# Designing a nanobody against a Solitalea SGNH/GDSL hydrolase

The site on this SGNH/GDSL hydrolase family protein from Solitalea poses a problem of mixed chemistry. Its helices and loops place aromatic and aliphatic side chains beside polar and acidic ones, so a binder has to cover greasy surface without stranding groups that need hydrogen bonds.

Target sequence: MSQQKITYLALGDSYTIGEAVEETDRYPVQLASFLNSDGLNVANPKIIATTGWTTDELMAGIEKAQLSETFDFVTLLIGVNNQYRKRSTEAYRRDFRRLLRIANKFAGGNRKRVFVLSIPDWGATPFGKENRETITAAINRFNAVNNEECTRYGVSYTDITPSSYKVLDDLTYLASDQLHYSGKMYAEWAKLALPIIKERLK

Starting nanobody (VHH): QVQLVESGGGLVQAGGSLRLSCAASRSIFSSNVLGWYRQAPGKQRELVADITIDGSTNYADSVKGRFTIARDNAKNTAYLQMNSLKPEDTAVYYCNASPRYYRDIKLWGQGTQVTVSS

All structures and outcomes here are computed from models of the interface, and none is measured. Residues are numbered sequentially along each chain, rather than by an antibody scheme. Each design makes one edit to the baseline, the best design up to that point. The first baseline is the starting nanobody, which the model cannot place on the target with confidence.

## 1. Isoleucine 105 to tyrosine

Changing isoleucine 105 to tyrosine, in the binder's CDR3, makes the design less likely to bind, by the model. Neither version has a dependable pose, so there are no contacts to explain the decline. Ile105 stays.

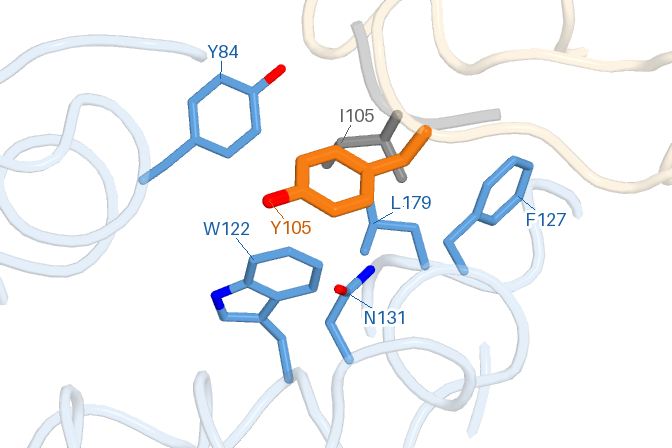
Isoleucine 105 to tyrosine, with the old side chain in gray, the new one in orange, and target residues including Tyr84, Trp122 and Phe127 in blue. Throughout, dashed lines are the polar contacts of just the one model drawn; the discussion ignores those that don't recur across predictions.

## 2. Isoleucine 105 to leucine

With isoleucine 105 to leucine, predicted affinity increases. A confident pose emerges, in which Leu105 lies against the target's Tyr84, Trp122, Phe127 and Leu179, a largely hydrophobic cluster. Leucine is the same size as isoleucine but branches farther from the backbone, which suggests that shape matters here. This design becomes the baseline.

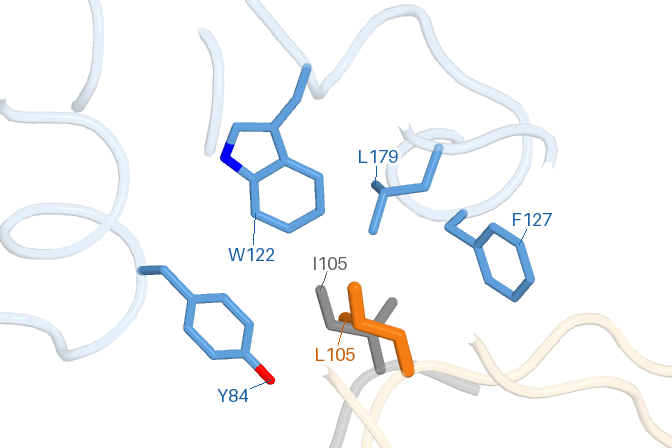
Isoleucine 105 to leucine, with target residues Tyr84, Trp122, Phe127 and Leu179.

## 3. Aspartate 104 to glutamate

Editing aspartate 104 to glutamate in CDR3 leaves predicted affinity about the same. Either carboxylate forms a hydrogen bond with the target's Tyr84, so the extra methylene appears to be accommodated without benefit. The baseline keeps Asp104.

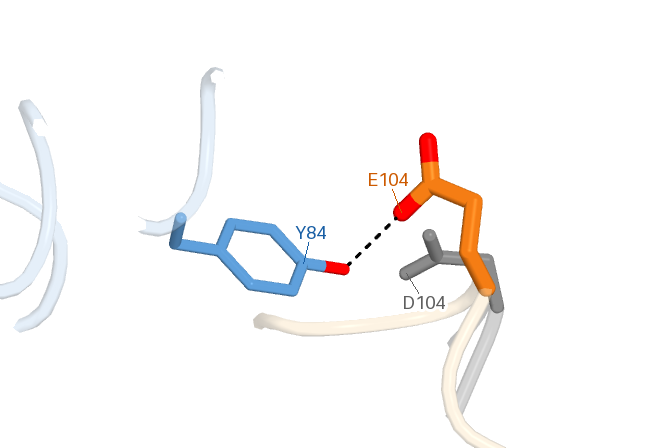
Aspartate 104 to glutamate, with the target's Tyr84.

## 4. Asparagine 32 to valine

Asparagine 32 to valine, in CDR1, gives a design that the model finds more likely to bind. Asn32 only grazes the target's Phe127 and Asp177, and Val32 only grazes Asp177, so direct contacts do not explain the gain.

Elsewhere, the binder's Gln1 gains a hydrogen bond to Lys129, its Val2 meets Gln178 and its Arg26 meets Leu171, while its Ser27 leaves Ser176. Valine may act indirectly, by changing how CDR1 and the neighboring N-terminus sit. Val32 is carried forward.

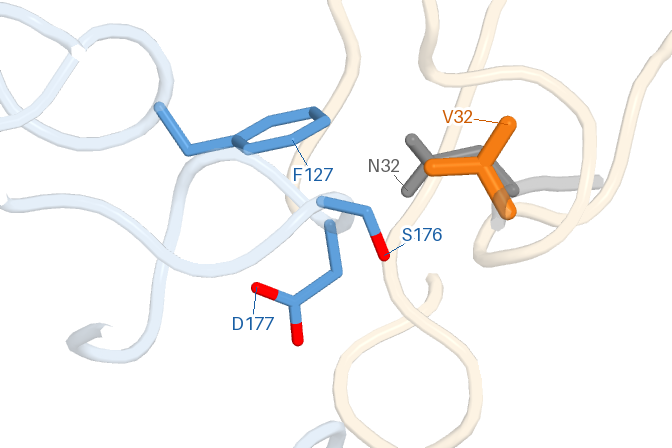
Asparagine 32 to valine, with target residues Phe127, Ser176 and Asp177.

## 5. Tyrosine 101 to histidine

Predicted affinity is essentially unchanged by tyrosine 101 to histidine, in CDR3. Tyrosine rests against the target's Glu19 and Thr51, whereas the smaller ring reaches only Thr51. The binder's Gln1 also loses its bond to Lys129. Neither lost contact seems to contribute much, and Tyr101 remains.

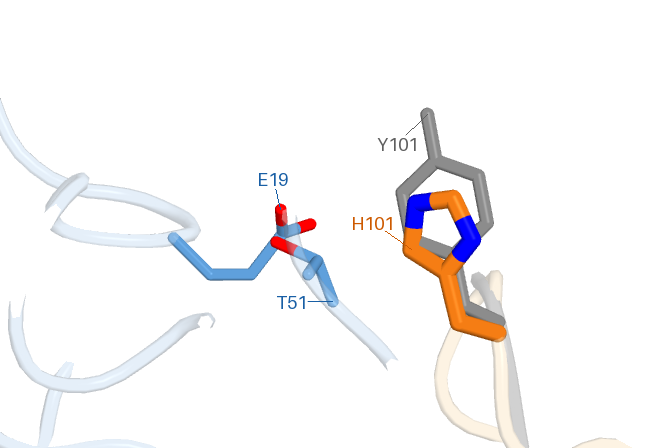
Tyrosine 101 to histidine, with target residues Glu19 and Thr51.

## 6. Tyrosine 102 to tryptophan

After tyrosine 102 to tryptophan, also in CDR3, the design is about as likely to bind as the baseline, by the model. Both residues hydrogen-bond to the target's Asn81 and contact Tyr84 and Leu179. The larger indole gives up His180 and picks up Val80 and Trp122.

Nearby, the binder's Arg100 gains a salt bridge with Glu19, and its Tyr101 trades Glu19 for Gly52. The hydrogen bonds from binder residues Gln1 and Asp104 disappear. Gains and losses plausibly cancel, and Tyr102 is retained.

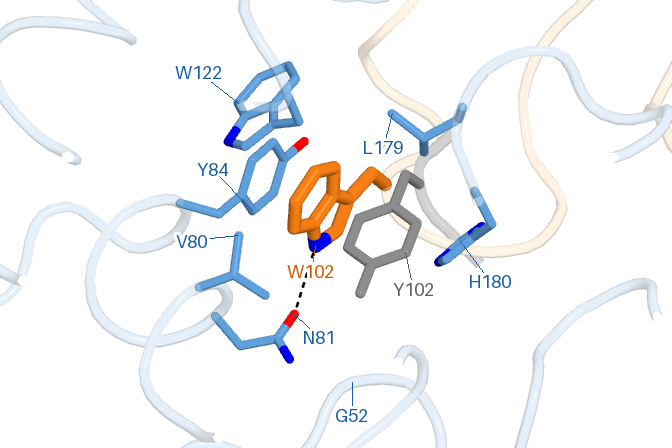
Tyrosine 102 to tryptophan, with target residues including Val80, Asn81, Tyr84, Trp122, Leu179 and His180.

## 7. Aspartate 104 to phenylalanine

With aspartate 104 to phenylalanine, predicted affinity decreases. The hydrogen bond to the target's Tyr84 is gone, and the new ring merely brushes that residue. The likely cost is a polar interaction surrendered for almost no packing, which fits the tolerance for glutamate. Asp104 stays.

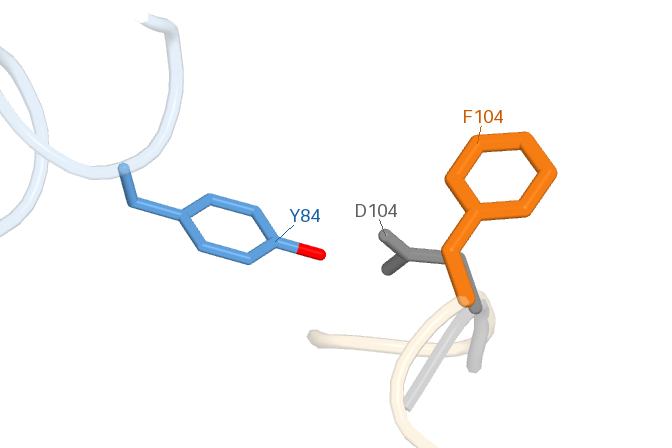
Aspartate 104 to phenylalanine, with the target's Tyr84.

## 8. Leucine 105 to valine

Leucine 105 to valine makes the design far less likely to bind, by the model. Valine still contacts the target's Tyr84, Trp122 and Phe127 but no longer reaches Leu179. The target's Pro126 also loses the binder's Leu107 and gains its Val2.

The shorter side chain probably leaves the hydrophobic cluster underfilled. Valine also branches next to the backbone, as the starting isoleucine does, so shape may add to the penalty. The baseline keeps Leu105.

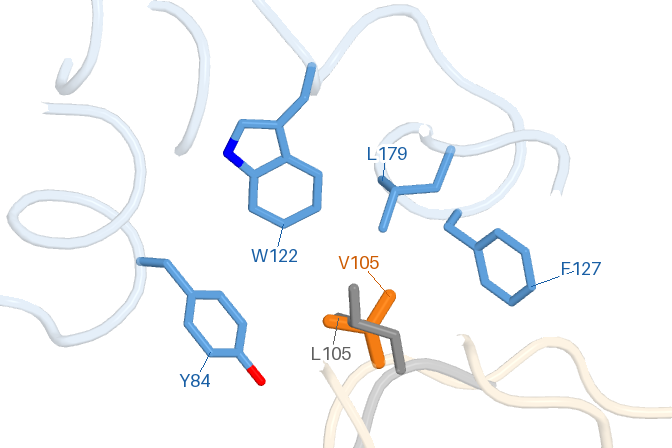
Leucine 105 to valine, with target residues Tyr84, Trp122, Phe127 and Leu179.

## 9. Leucine 107 to alanine

Predicted affinity falls with leucine 107 to alanine, in CDR3. Leucine spans the target's Pro126 and Phe127, while alanine's methyl group reaches only Phe127. The binder's Val2 gains contact with Phe127 and its Arg100 pairs with Glu19, as its Gln1 lets go of Lys129. These shifts apparently do not make up for the lost hydrophobic bulk, and Leu107 remains.

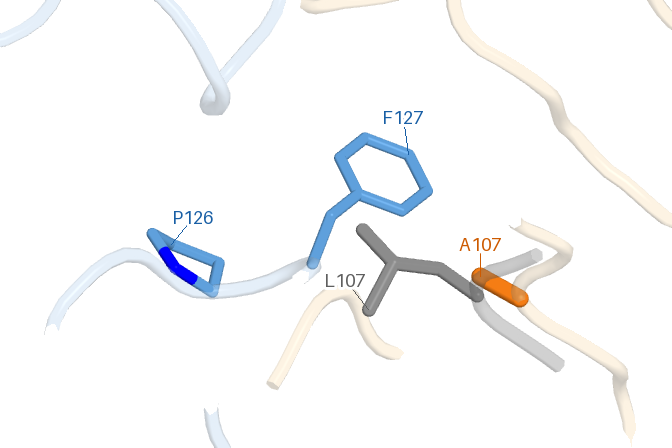
Leucine 107 to alanine, with target residues Pro126 and Phe127.

## 10. Leucine 107 to isoleucine

Leucine 107 to isoleucine makes no appreciable difference to predicted affinity. Isoleucine covers the target's Pro126 and Phe127 just as leucine does. Together with the alanine result, this suggests that position 107 needs nonpolar bulk but is less particular about branching than position 105. The baseline is unchanged.

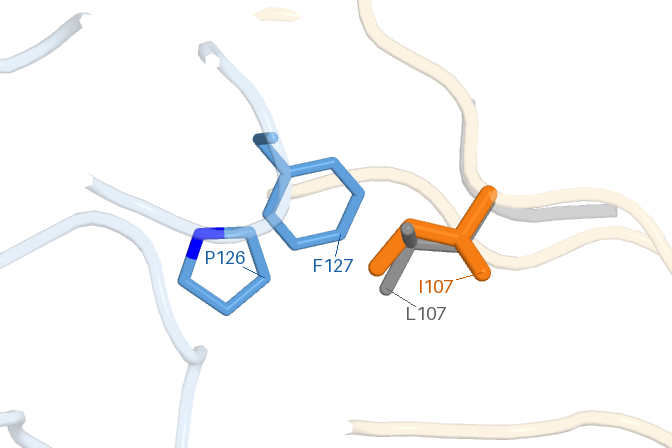
Leucine 107 to isoleucine, with target residues Pro126 and Phe127.

## 11. Proline 99 to leucine

The edit of proline 99 to leucine, in CDR3, yields a design less likely to bind, by the model. Leucine keeps proline's contacts with the target's Phe127 and Leu179 and adds Asp177. The binder's Gln1 loses its bond to Lys129, but that also happens in designs 5 and 6 with no net penalty.

The contacts therefore offer no clear explanation. Proline's rigid ring may help shape the loop, or leucine may sit poorly beside a carboxylate. Pro99 stays.

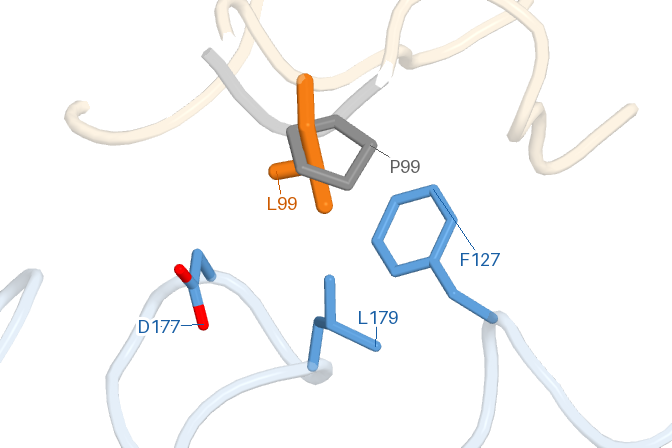
Proline 99 to leucine, with target residues Phe127, Asp177 and Leu179.

## 12. Aspartate 104 to glutamate

Aspartate 104 to glutamate, now on the baseline containing Val32, again leaves predicted affinity about level. The hydrogen bond to the target's Tyr84 persists, supporting the idea that the carboxylate matters more than the chain length. Asp104 is retained.

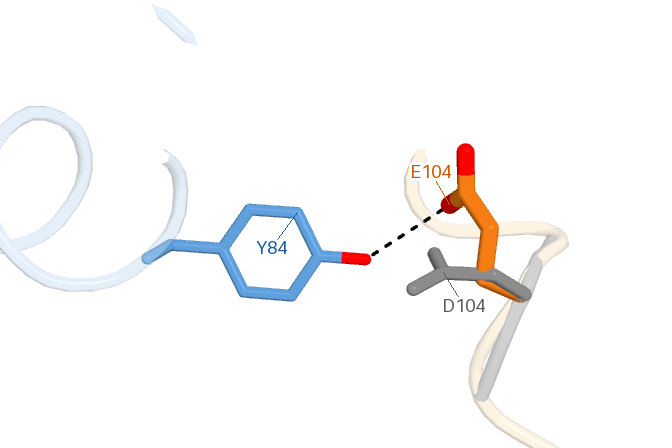
Aspartate 104 to glutamate, with the target's Tyr84.

## 13. Isoleucine 28 to asparagine

With isoleucine 28 to asparagine, in CDR1, the design is more likely to bind, by the model. Ile28 lies against the target's Gln178, whereas Asn28 lies against Ser176 and makes a backbone hydrogen bond to Gln178.

Its neighbors adjust as well. The binder's Ser31 forms a backbone-to-backbone hydrogen bond with Ser176, its Phe29 meets Gln178, its Val2 moves from Gln178 to Pro126, and its Arg26 no longer rests on Leu171. A small polar residue seems to let CDR1 pair more closely with this polar target loop. Asn28 joins the baseline.

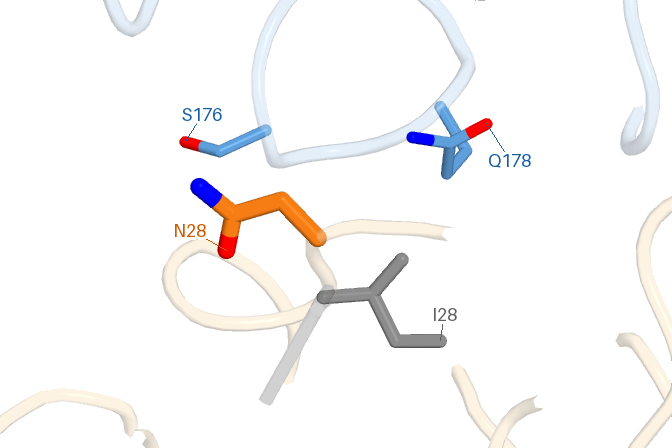
Isoleucine 28 to asparagine, with target residues Ser176 and Gln178.

## 14. Leucine 105 to tryptophan

Predicted affinity decreases sharply with leucine 105 to tryptophan. Leucine sits against the target's Tyr84, Trp122, Phe127 and Leu179, but with tryptophan the model can no longer place the binder reliably. The indole is probably too large for that space, consistent with the earlier tyrosine result. Leu105 stays.

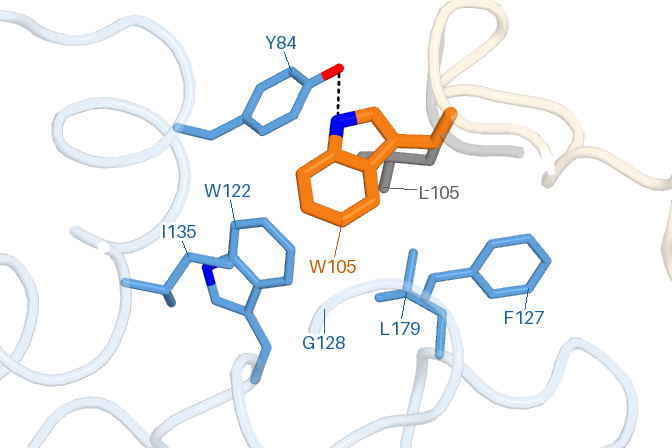
Leucine 105 to tryptophan, with target residues including Tyr84, Trp122, Phe127 and Leu179.

## 15. Arginine 26 to isoleucine

Arginine 26 to isoleucine, in CDR1, increases predicted affinity. Arg26 has only a glancing contact with the target's Leu171, while Ile26 settles against Gln178. The binder's Val2 regains Gln178, its Asn28 hydrogen-bonds to the backbone of Leu174, and its Phe29 reaches Phe127. Replacing a long, flexible, charged side chain with a compact nonpolar one appears to seat the whole loop better. Ile26 is carried forward.

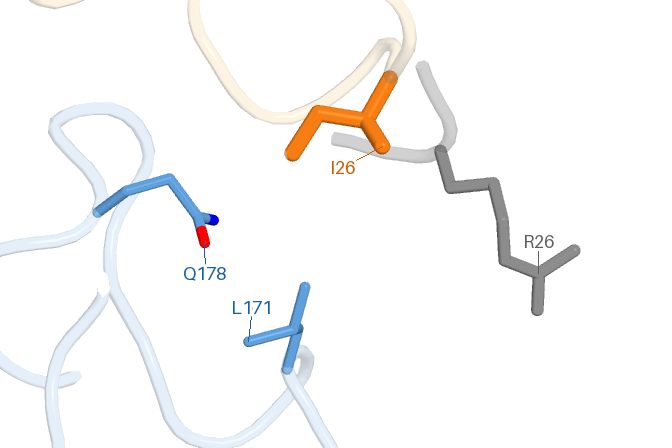
Arginine 26 to isoleucine, with target residues Leu171 and Gln178.

## The resulting design

Design 15 is the best overall. It combines isoleucine 105 to leucine, asparagine 32 to valine, isoleucine 28 to asparagine and arginine 26 to isoleucine. By the model, it has a confident interface and is far more likely to bind than the starting nanobody.

Final sequence: QVQLVESGGGLVQAGGSLRLSCAASISNFSSVVLGWYRQAPGKQRELVADITIDGSTNYADSVKGRFTIARDNAKNTAYLQMNSLKPEDTAVYYCNASPRYYRDLKLWGQGTQVTVSS

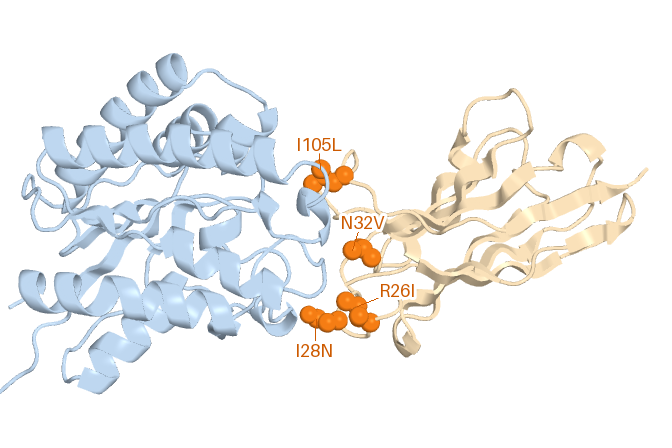
The whole final complex, with the target in pale blue, the binder in pale orange, and side chains that differ from the start as orange spheres.

## What this target wants from a binder

The predictions favor a closely fitted hydrophobic anchor in CDR3. Leucine at binder position 105, against the target's Tyr84, Trp122, Phe127 and Leu179, outperforms every alternative tried. Around it, they favor proline at 99 and leucine or isoleucine at 107, both beside the target's Phe127. They also favor an acid at 104 to hydrogen-bond with Tyr84. Binder position 102 accepts tyrosine or tryptophan, each bonding to Asn81, and 101 accepts tyrosine or histidine.

In CDR1, the predictions favor a close fit to the target loop from Leu174 to Gln178. The binder's Asn28, Ser30 and Ser31 supply hydrogen bonds, many involving backbone atoms. Its Ile26, Phe29 and framework Val2 gather around Gln178, and its Val32 ends up against Phe127 and Asp177.

The binder residues to avoid, by the model, are aromatic rings and beta-branched side chains at 105, phenylalanine at 104, alanine at 107 and leucine at 99. Extra hydrophobic bulk is no general remedy here, since the predictions reward it only where its shape and surroundings suit it.